The target was a bacterial hemerythrin-like domain-containing protein.

Target sequence: MGKIIWSSAYSVQSAFIDHQHQILVGIVNDFNQAIARGEGMKTAYSILNRLIQYAEQHFRDEEKLMEIARYPAEQLQAHIREHEKLTEDIFRHGENWHSYGKEALPEIGRFLKEWLLDHILTSDMKYSKYVANVDDAFLSVR

Starting nanobody, numbered sequentially along the chain: QVQLQESGGGLVQAGGSLRLSCAASGNISSIYFMGWYRQAPGKEREFVAAIFSSGRTIYADSVKGRFTISRDNAKNTVYLQMNSLKPEDTAVYYCASGFGEYWGQGTQVTVSS

Modelled complex:
């Protein structure tokens, strides 16, 4: 399974969010590359901590953008719950590391890759028409 | 390195409340999030709640609405307020920092019916 290569098919019509998605793709690729190179658990923890920290900030930014773009409130709440569930699942994989050590790493790497692409291609695409017209200067308040 | 010290566990009746604390020390500038896990006898350790440096919180579905995680940045301490406790909440509760890299020793919570 090779690294994720960014494609225009992943665009959600927001340059701001697309850039953040590309950063997330890069971190997931770094994690899987570290595993493939046989790097130790300390390196894997470091990359995963970087991933979850960036993902948390990305989720906050994405949810704010959707609110500003007037994405329907019920669908926004469902999207927020999806972000919470995903974050919870990442924390649950941390217990597998504690129990199984390096043997858990390839499964976590596959989960992260599948999750990231599936989330972008299904859930994030739903908001693209709403955010396509949002003023980028307003988004840069961060 | 980071050291974590839990406190606040004990015995409580069903429906009661407890507040757990986790004090962090050491290289705390590298801590981006802290959380709570629990392990009941004969079961795998499970995620309970986490709080990020931003203040954002995440809860396991089994505790959502009953437990609240919070932090006091001045004391580098994270709290878990546990309300409406049930016998199935009986476990050793562990504080963790980072993605499970640093763990406390655990504090016993026992909920009697």
């Amino acid at each position: 399974m090779g690294k994720i290569i960014w494609s225009s098919a992943y665009s959600v019509q927001s340059a701001f969010i697309d850039h953040q998605h590309q950063i997330l793709v890069g971190i997931v690729n770094d994690f899987n590359q570290a595993i493939a190179r046989g790097e130790g658990m300390k390196t894997a923890y470091s990359i995963l901590n970087r991933l979850i920290q960036y993902a948390e900030q990305h989720f906050r930014d994405e949810e704010k953008l959707m609110e500003i773009a007037r994405y329907p409130a019920e669908q926004l709440q469902a999207h927020i719950r999806e972000h919470e569930k995903l974050t919870e699942d990442i924390f649950r994989h941390g217990e597998n590391w504690h129990s199984y050590g390096k043997e858990a790493l390839p499964e976590i790497g596959r989960f992260l890759k599948e999750w990231l692409l599936d989330h972008i291609l299904t859930s994030d695409m739903k908001y693209s028409k709403y955010v396509a017209n949002v003023d980028d200067a307003f988004l840069s308040v961060r | 390195q980071v050291q974590l010290q839990e406190s606040g566990g004990g015995l409580v009746q069903a429906g009661g409340s407890l507040r757990l604390s986790c004090a962090a020390s050491g290289n705390i500038s590298s801590i981006y999030f802290m959380g709570w896990y629990r392990q009941a006898p004969g079961k795998e350790r499970e995620f309970v709640a986490a709080i990020f440096s931003s203040g954002r919180t995440i809860y396991a579905d089994s505790v959502k609405g009953r437990f609240t995680i919070s932090r006091d940045n001045a004391k580098n301490t994270v709290y878990l307020q546990m309300n409406s406790l049930k016998p199935e909440d009986t476990a050793v509760y562990y504080c963790a920092s980072g993605f499970g890299e640093y763990w406390g020793q655990g504090t016993q919570v026992t909920v009697s019916s």

All structures and outcomes here are a model's predictions, and none was measured in a laboratory.

Our model estimated that Y32T/S54D diminished binding relative to the starting design, which remained the running best. In CDR1, Thr32 kept the contact that Tyr32 had made with target Gln53. In CDR2, Ser54 had hydrogen-bonded to target Glu56 and lain against Arg60, whereas Asp54 only grazed Arg60. Binder Arg56 also lost its salt bridge to target Glu63. A carboxylate placed near target Glu56 may have been repelled.

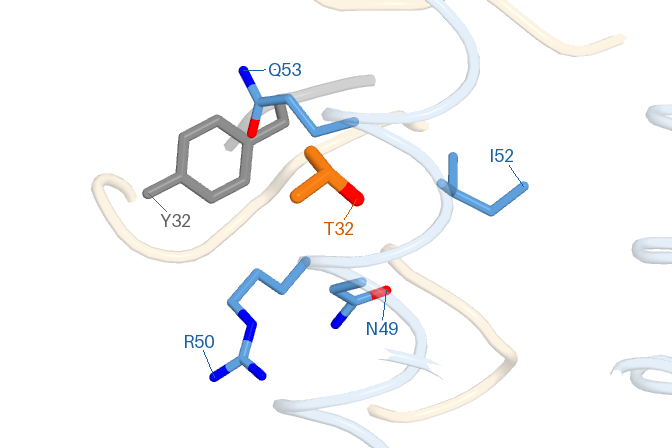
Close-up of Y32T with target Asn49, Arg50, Ile52 and Gln53, showing the old side chain in gray, the new one in orange and target residues in blue. Dashes in these pictures mark polar contacts in a single prediction; the discussion ignores those that don't recur across predictions.

The prediction for Y32F/G98L was a large setback. Binder Tyr32 had rested on target Gln53, and CDR3 Gly98 had just reached target Asn49. The variant could not be placed reliably on the target, leaving no contacts to explain the result. Replacing glycine with leucine might have crowded or reshaped the loop.

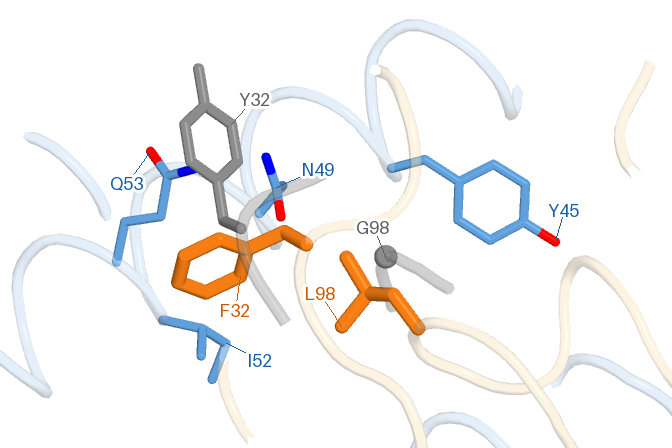
Y32F/G98L with target Tyr45, Asn49, Ile52 and Gln53.

When S54G/F99L was introduced, the complex was predicted to be tighter. Gly54 gave up the hydrogen bond to target Glu56. In CDR3, Phe99 had contacted target Leu48, Ile90, Phe91, Gly94 and Trp97, while Leu99 settled against Leu48, Ile52 and Phe91 and retained the backbone hydrogen bond to Asn49. The smaller, more flexible leucine may have fitted this hydrophobic patch better, although its effect was not isolated. Both mutations were carried forward.

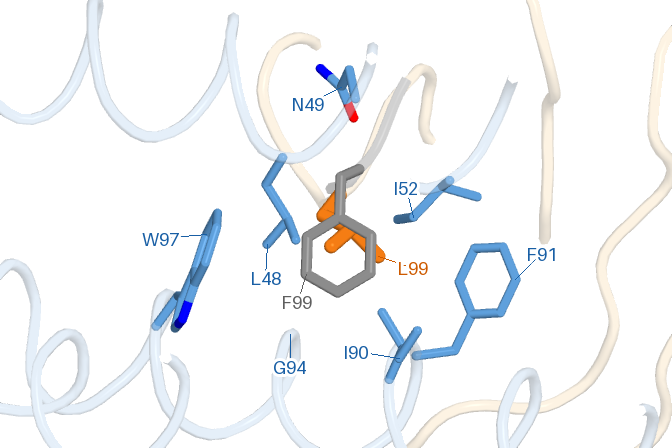
F99L with target Leu48, Asn49, Ile52, Ile90, Phe91, Gly94 and Trp97.

Of the running best and the G54L/L99R variant, the running best was predicted to bind far better. The variant had no dependable binding mode. Arginine at binder position 99 would have brought a charge into the nonpolar patch around target Leu48, Ile52 and Phe91, and leucine at 54 would have added greasy bulk near target Arg60. Either could have been responsible.

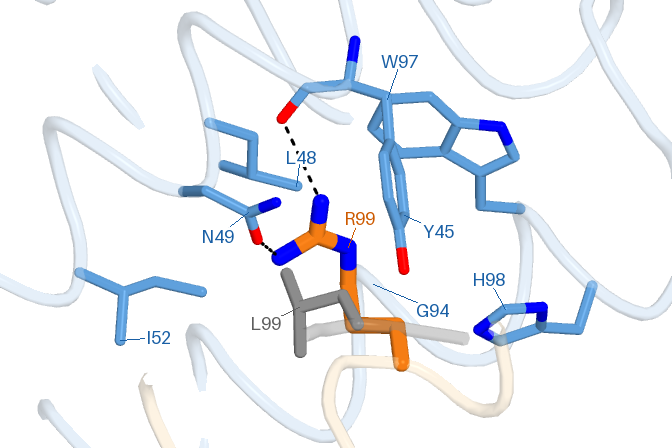
L99R with target Tyr45, Leu48, Asn49, Ile52, Gly94, Trp97 and His98.

Our model estimated that G54H/L99H sharply diminished binding. Again the position of the nanobody was uncertain. As in the preceding variant, binder residue 54 had grown and Leu99 had given way to something more polar, so the two possible causes remained entangled.

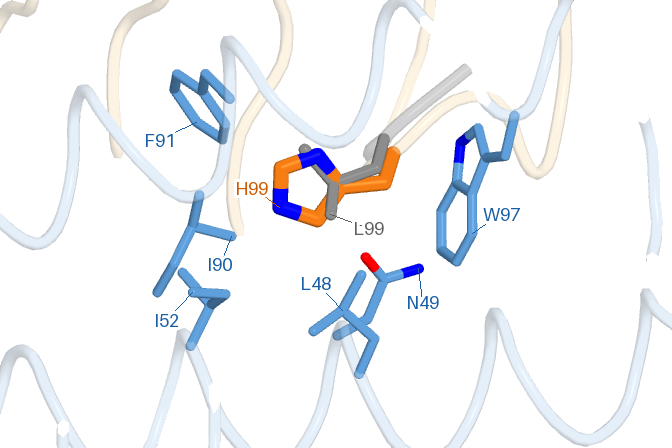
L99H with target Leu48, Asn49, Ile52, Ile90, Phe91 and Trp97.

For I58V/G100R, the prediction was an essentially neutral change, and the running best was retained. CDR2 Ile58 had spanned target Glu84, Thr87 and Glu88, but the shorter valine reached only Glu88. CDR3 Gly100 had merely brushed target Tyr45, whereas Arg100 lay against Tyr45 and His98, hydrogen-bonded to His98 and formed a salt bridge with Glu95. Binder Leu99 also gained contact with target Tyr45, while framework Phe47 lost a backbone hydrogen bond to target Glu95. The gains and losses may have cancelled.

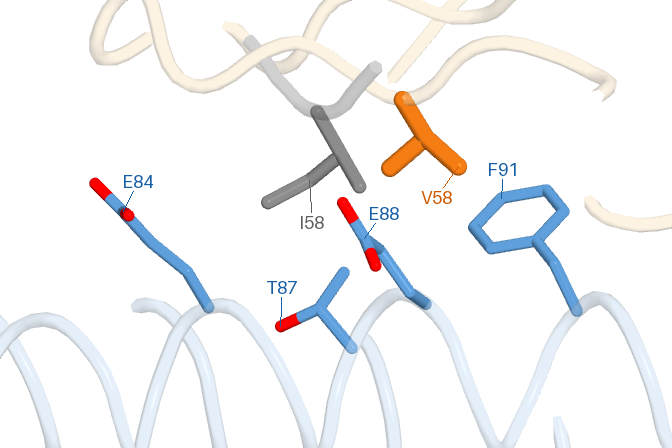
I58V with target Glu84, Thr87, Glu88 and Phe91.

With F52H/R56K, the modelled complex was much weaker, and no reliable arrangement emerged. In CDR2, Phe52 had covered target Ile52, Glu56, Thr87 and Phe91, and Arg56 had formed salt bridges with target Glu56 and Glu63. Histidine offers less hydrophobic surface, and lysine keeps the charge but lacks the broad guanidinium group suited to bridging carboxylates. Both changes could have contributed.

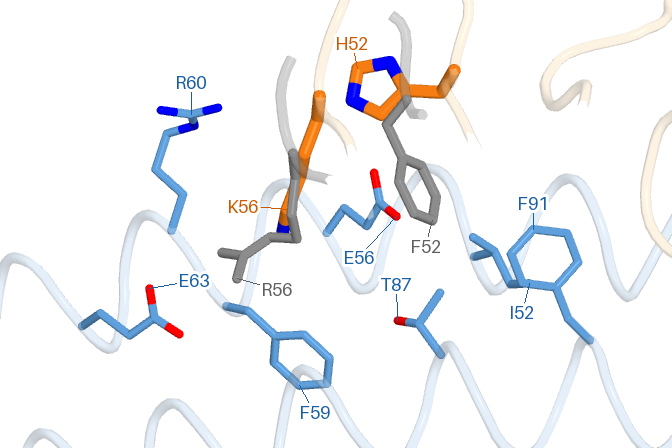
F52H/R56K with target Ile52, Glu56, Phe59, Arg60, Glu63, Thr87 and Phe91.

Between the running best and the I31S/F33W variant, the better predicted binder was the variant. CDR1 position 31 made no persistent target contact as either residue. Binder Phe33 had touched target Ile52 and Phe91, and Trp33 kept the Phe91 contact while adding a hydrogen bond to Asn49. An indole, with both an aromatic face and a donor NH, plausibly suited this boundary between nonpolar and polar surface. The pair entered the running best.

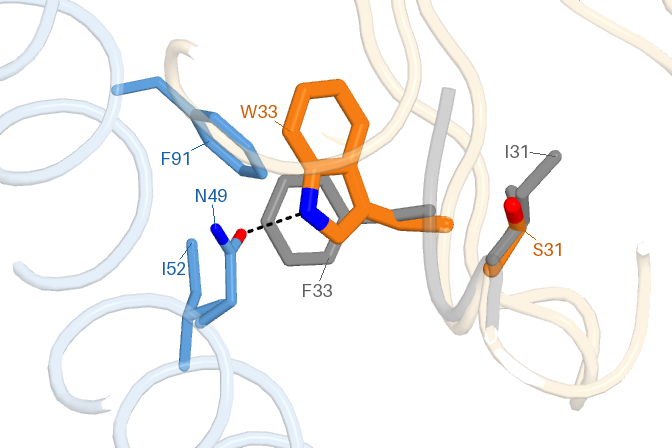
I31S/F33W with target Asn49, Ile52 and Phe91.

Our model estimated that Y32F/R56S reduced binding. Binder Phe32 rested on target Gln53 as tyrosine had. Binder Ser56 hydrogen-bonded to target Glu56, but the arginine's salt bridges to Glu56 and Glu63 were gone. That loss seemed the likelier cause, and a new hydrogen bond between framework Glu44 and target Tyr100 apparently did not compensate.

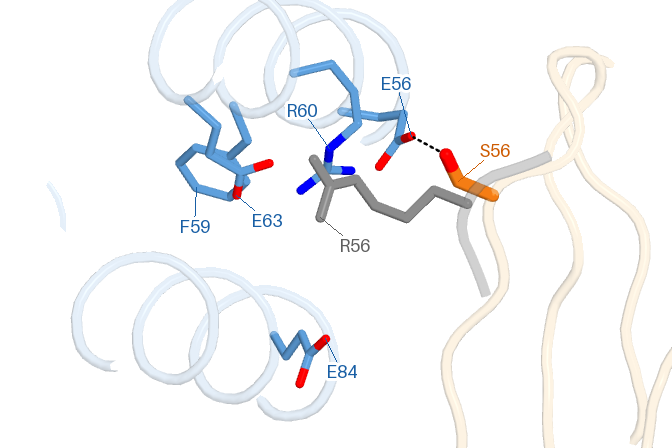
R56S with target Glu56, Phe59, Arg60, Glu63 and Glu84.

The computed outcome for W33M/L99H was a major setback, with no trustworthy placement of the nanobody. The mutations removed the indole that had engaged target Asn49 and Phe91, along with the leucine that by then lay against target Tyr45, Leu48 and Gly94. Histidine at 99 had now fared badly with different partner mutations, suggesting that this site favored a nonpolar side chain.

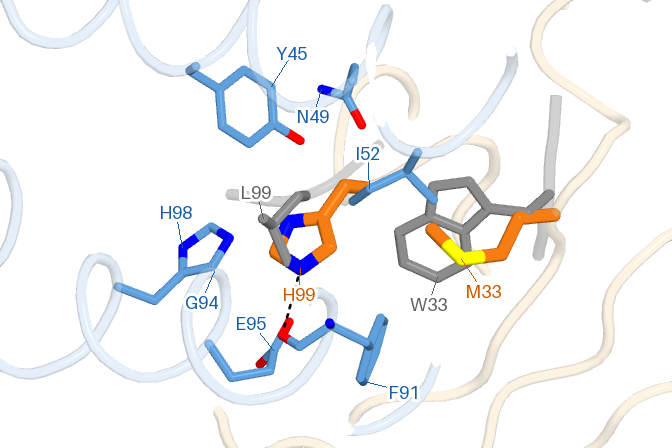
W33M/L99H with target Tyr45, Asn49, Ile52, Phe91, Gly94, Glu95 and His98.

When R56Y/Y59H was introduced, the predicted complex was far weaker. Binder Tyr56 left target Glu56 and Glu63 for Glu84 and Thr87, hydrogen-bonding to the Glu84 backbone. CDR2 position 59 stayed marginal, exchanging a faint contact with target Glu88 for one with Arg92. Binder Phe47 and Ile58 lost their contacts with target Glu88 and Glu84, respectively. The tyrosine may thus have disturbed neighboring packing as well as removing the positive charge.

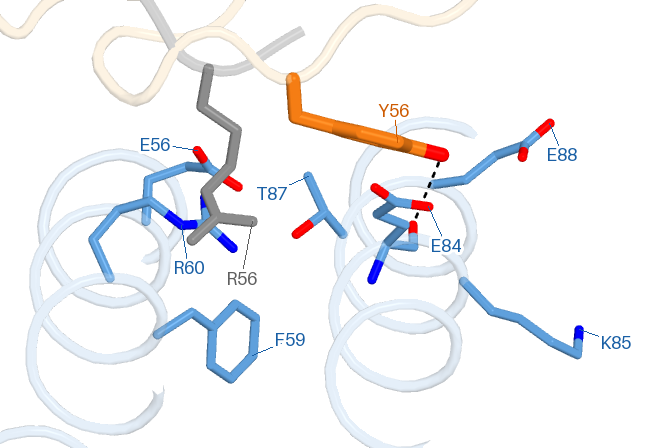
R56Y with target Glu56, Phe59, Arg60, Glu84, Lys85, Thr87 and Glu88.

Of the running best and the F52Y/R56E variant, the predictions strongly favored the running best. Binder Tyr52 abandoned the phenylalanine's site for target Gln53, and binder Glu56 only skimmed target Gln53, Glu56 and Arg60. Binder Trp33 picked up target Ile52 and Glu56, but Tyr32 lost target Gln53 and Leu99 lost its backbone hydrogen bond to target Asn49. The nanobody appeared to have shifted, perhaps because of charge reversal beside the target's glutamates, a hydroxyl in a largely nonpolar site, or both.

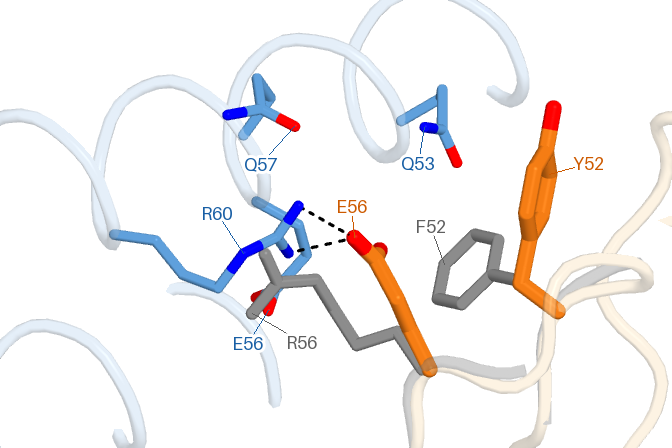
F52Y/R56E with target Gln53, Glu56, Gln57 and Arg60, with the previous binder superimposed on the new pose.

Our model estimated that A50V/G100S weakened binding. CDR2 Val50 contacted target Phe91 as alanine had, and Ser100 traded the glycine's slight contact with target Tyr45 for packing against His98. Binder Trp33 gained packing against target Asn49 and Ile52, but framework Tyr37 lost its hydrogen bond to the backbone of target Phe91. The branched valine may have crowded that region, though the contacts gave no clear explanation.

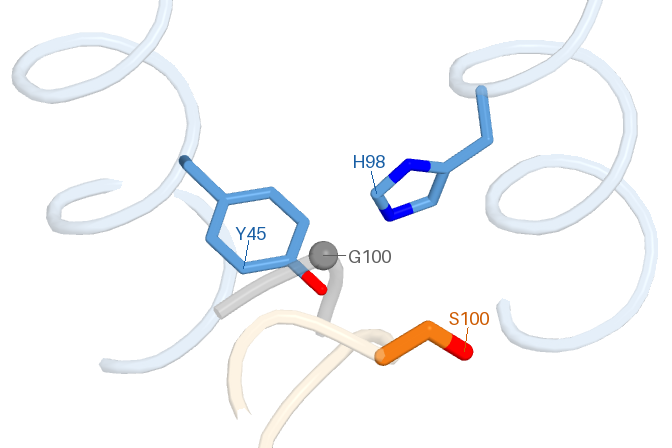
G100S with target Tyr45 and His98.

The prediction for S29D/G54S was a large improvement, and the variant became the running best. CDR1 position 29 had no lasting target contact before or after. Binder Gly54 had none by this stage, whereas the restored serine again hydrogen-bonded to target Glu56 and lay against Arg60, although binder Arg56 lost its salt bridge to that glutamate. The serine was the more visible explanation, which would imply that the earlier S54G/F99L gain came despite the glycine. An indirect contribution from Asp29 could not be excluded.

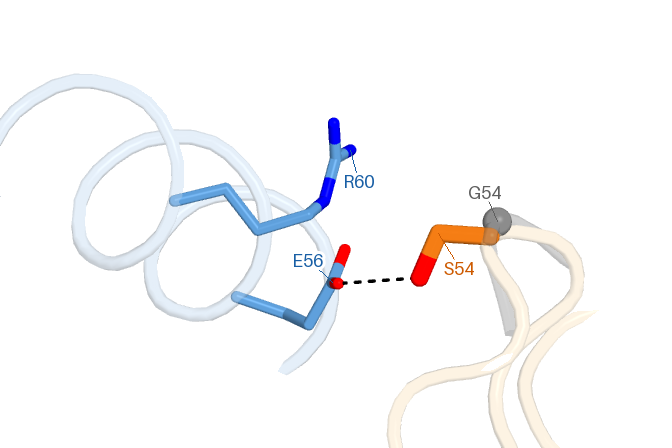
G54S with target Glu56 and Arg60.

With W33N/F52L, the complex was predicted to be weaker. Binder Asn33 still touched target Phe91, as Trp33 had. Binder Leu52 kept target Glu56 and Phe91 but no longer reached Ile52 or Thr87. Elsewhere in the binder, Arg45 gained contact with target His98, Ser54 packed against target Glu56 instead of Arg60, and Arg56 recovered its salt bridge to Glu56. Binder Glu44 lost its hydrogen bond to target Asn96, and Ile58 lost target Phe91. Shrinking both aromatic residues probably left the surface around Phe91 less well covered.

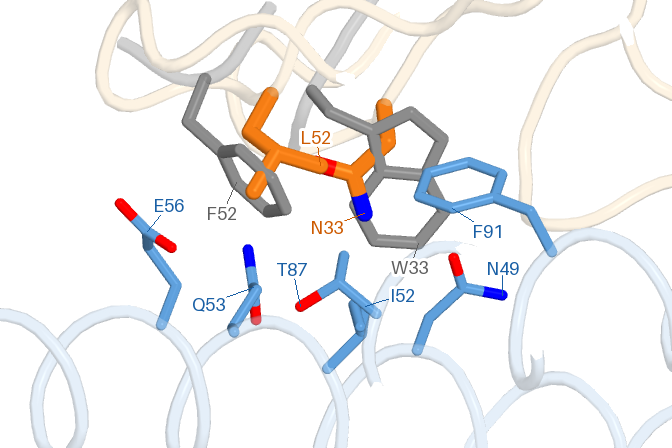
W33N/F52L with target Asn49, Ile52, Gln53, Glu56, Thr87 and Phe91.

The overall best was the S29D/G54S variant, which differed from the starting nanobody by S29D/I31S/F33W/F99L, position 54 having returned to serine. It had a confidently modelled interface and was predicted to bind far better than the start.

Final sequence: QVQLQESGGGLVQAGGSLRLSCAASGNIDSSYWMGWYRQAPGKEREFVAAIFSSGRTIYADSVKGRFTISRDNAKNTVYLQMNSLKPEDTAVYYCASGLGEYWGQGTQVTVSS

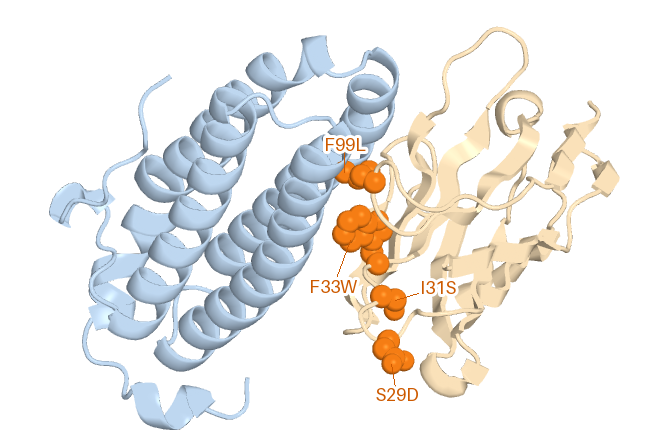
The final complex, with the target in pale blue, the binder in pale orange and side chains differing from the start as orange spheres.

Overall, the predictions favored broad hydrophobic coverage of the target's helical face around Phe91, supplied by binder Trp33, Phe47, Ala50, Phe52 and Ile58. Phenylalanine was preferred at 52, and tryptophan at 33, although the latter's hydrogen bond to target Asn49 did not persist. At 99 they favored leucine, lying against target Tyr45, Leu48, Ile52, Gly94 and Glu95 with its backbone bonded to Asn49. At the charged edge, they favored a small hydrogen-bonding serine at 54 for target Glu56 and an arginine at 56 for target Glu63. Framework Tyr37, Glu44 and Asp61 added hydrogen bonds to target Phe91, Asn96 and Glu88, respectively.

The predictions disfavored variants with polar or charged residues at 99, bulky or acidic residues at 54, or any tested replacement of Phe52 or Arg56. Those with valine at 50 or leucine at 98 also lost ground. Because every variant paired two mutations, these preferences for individual positions remained inferences.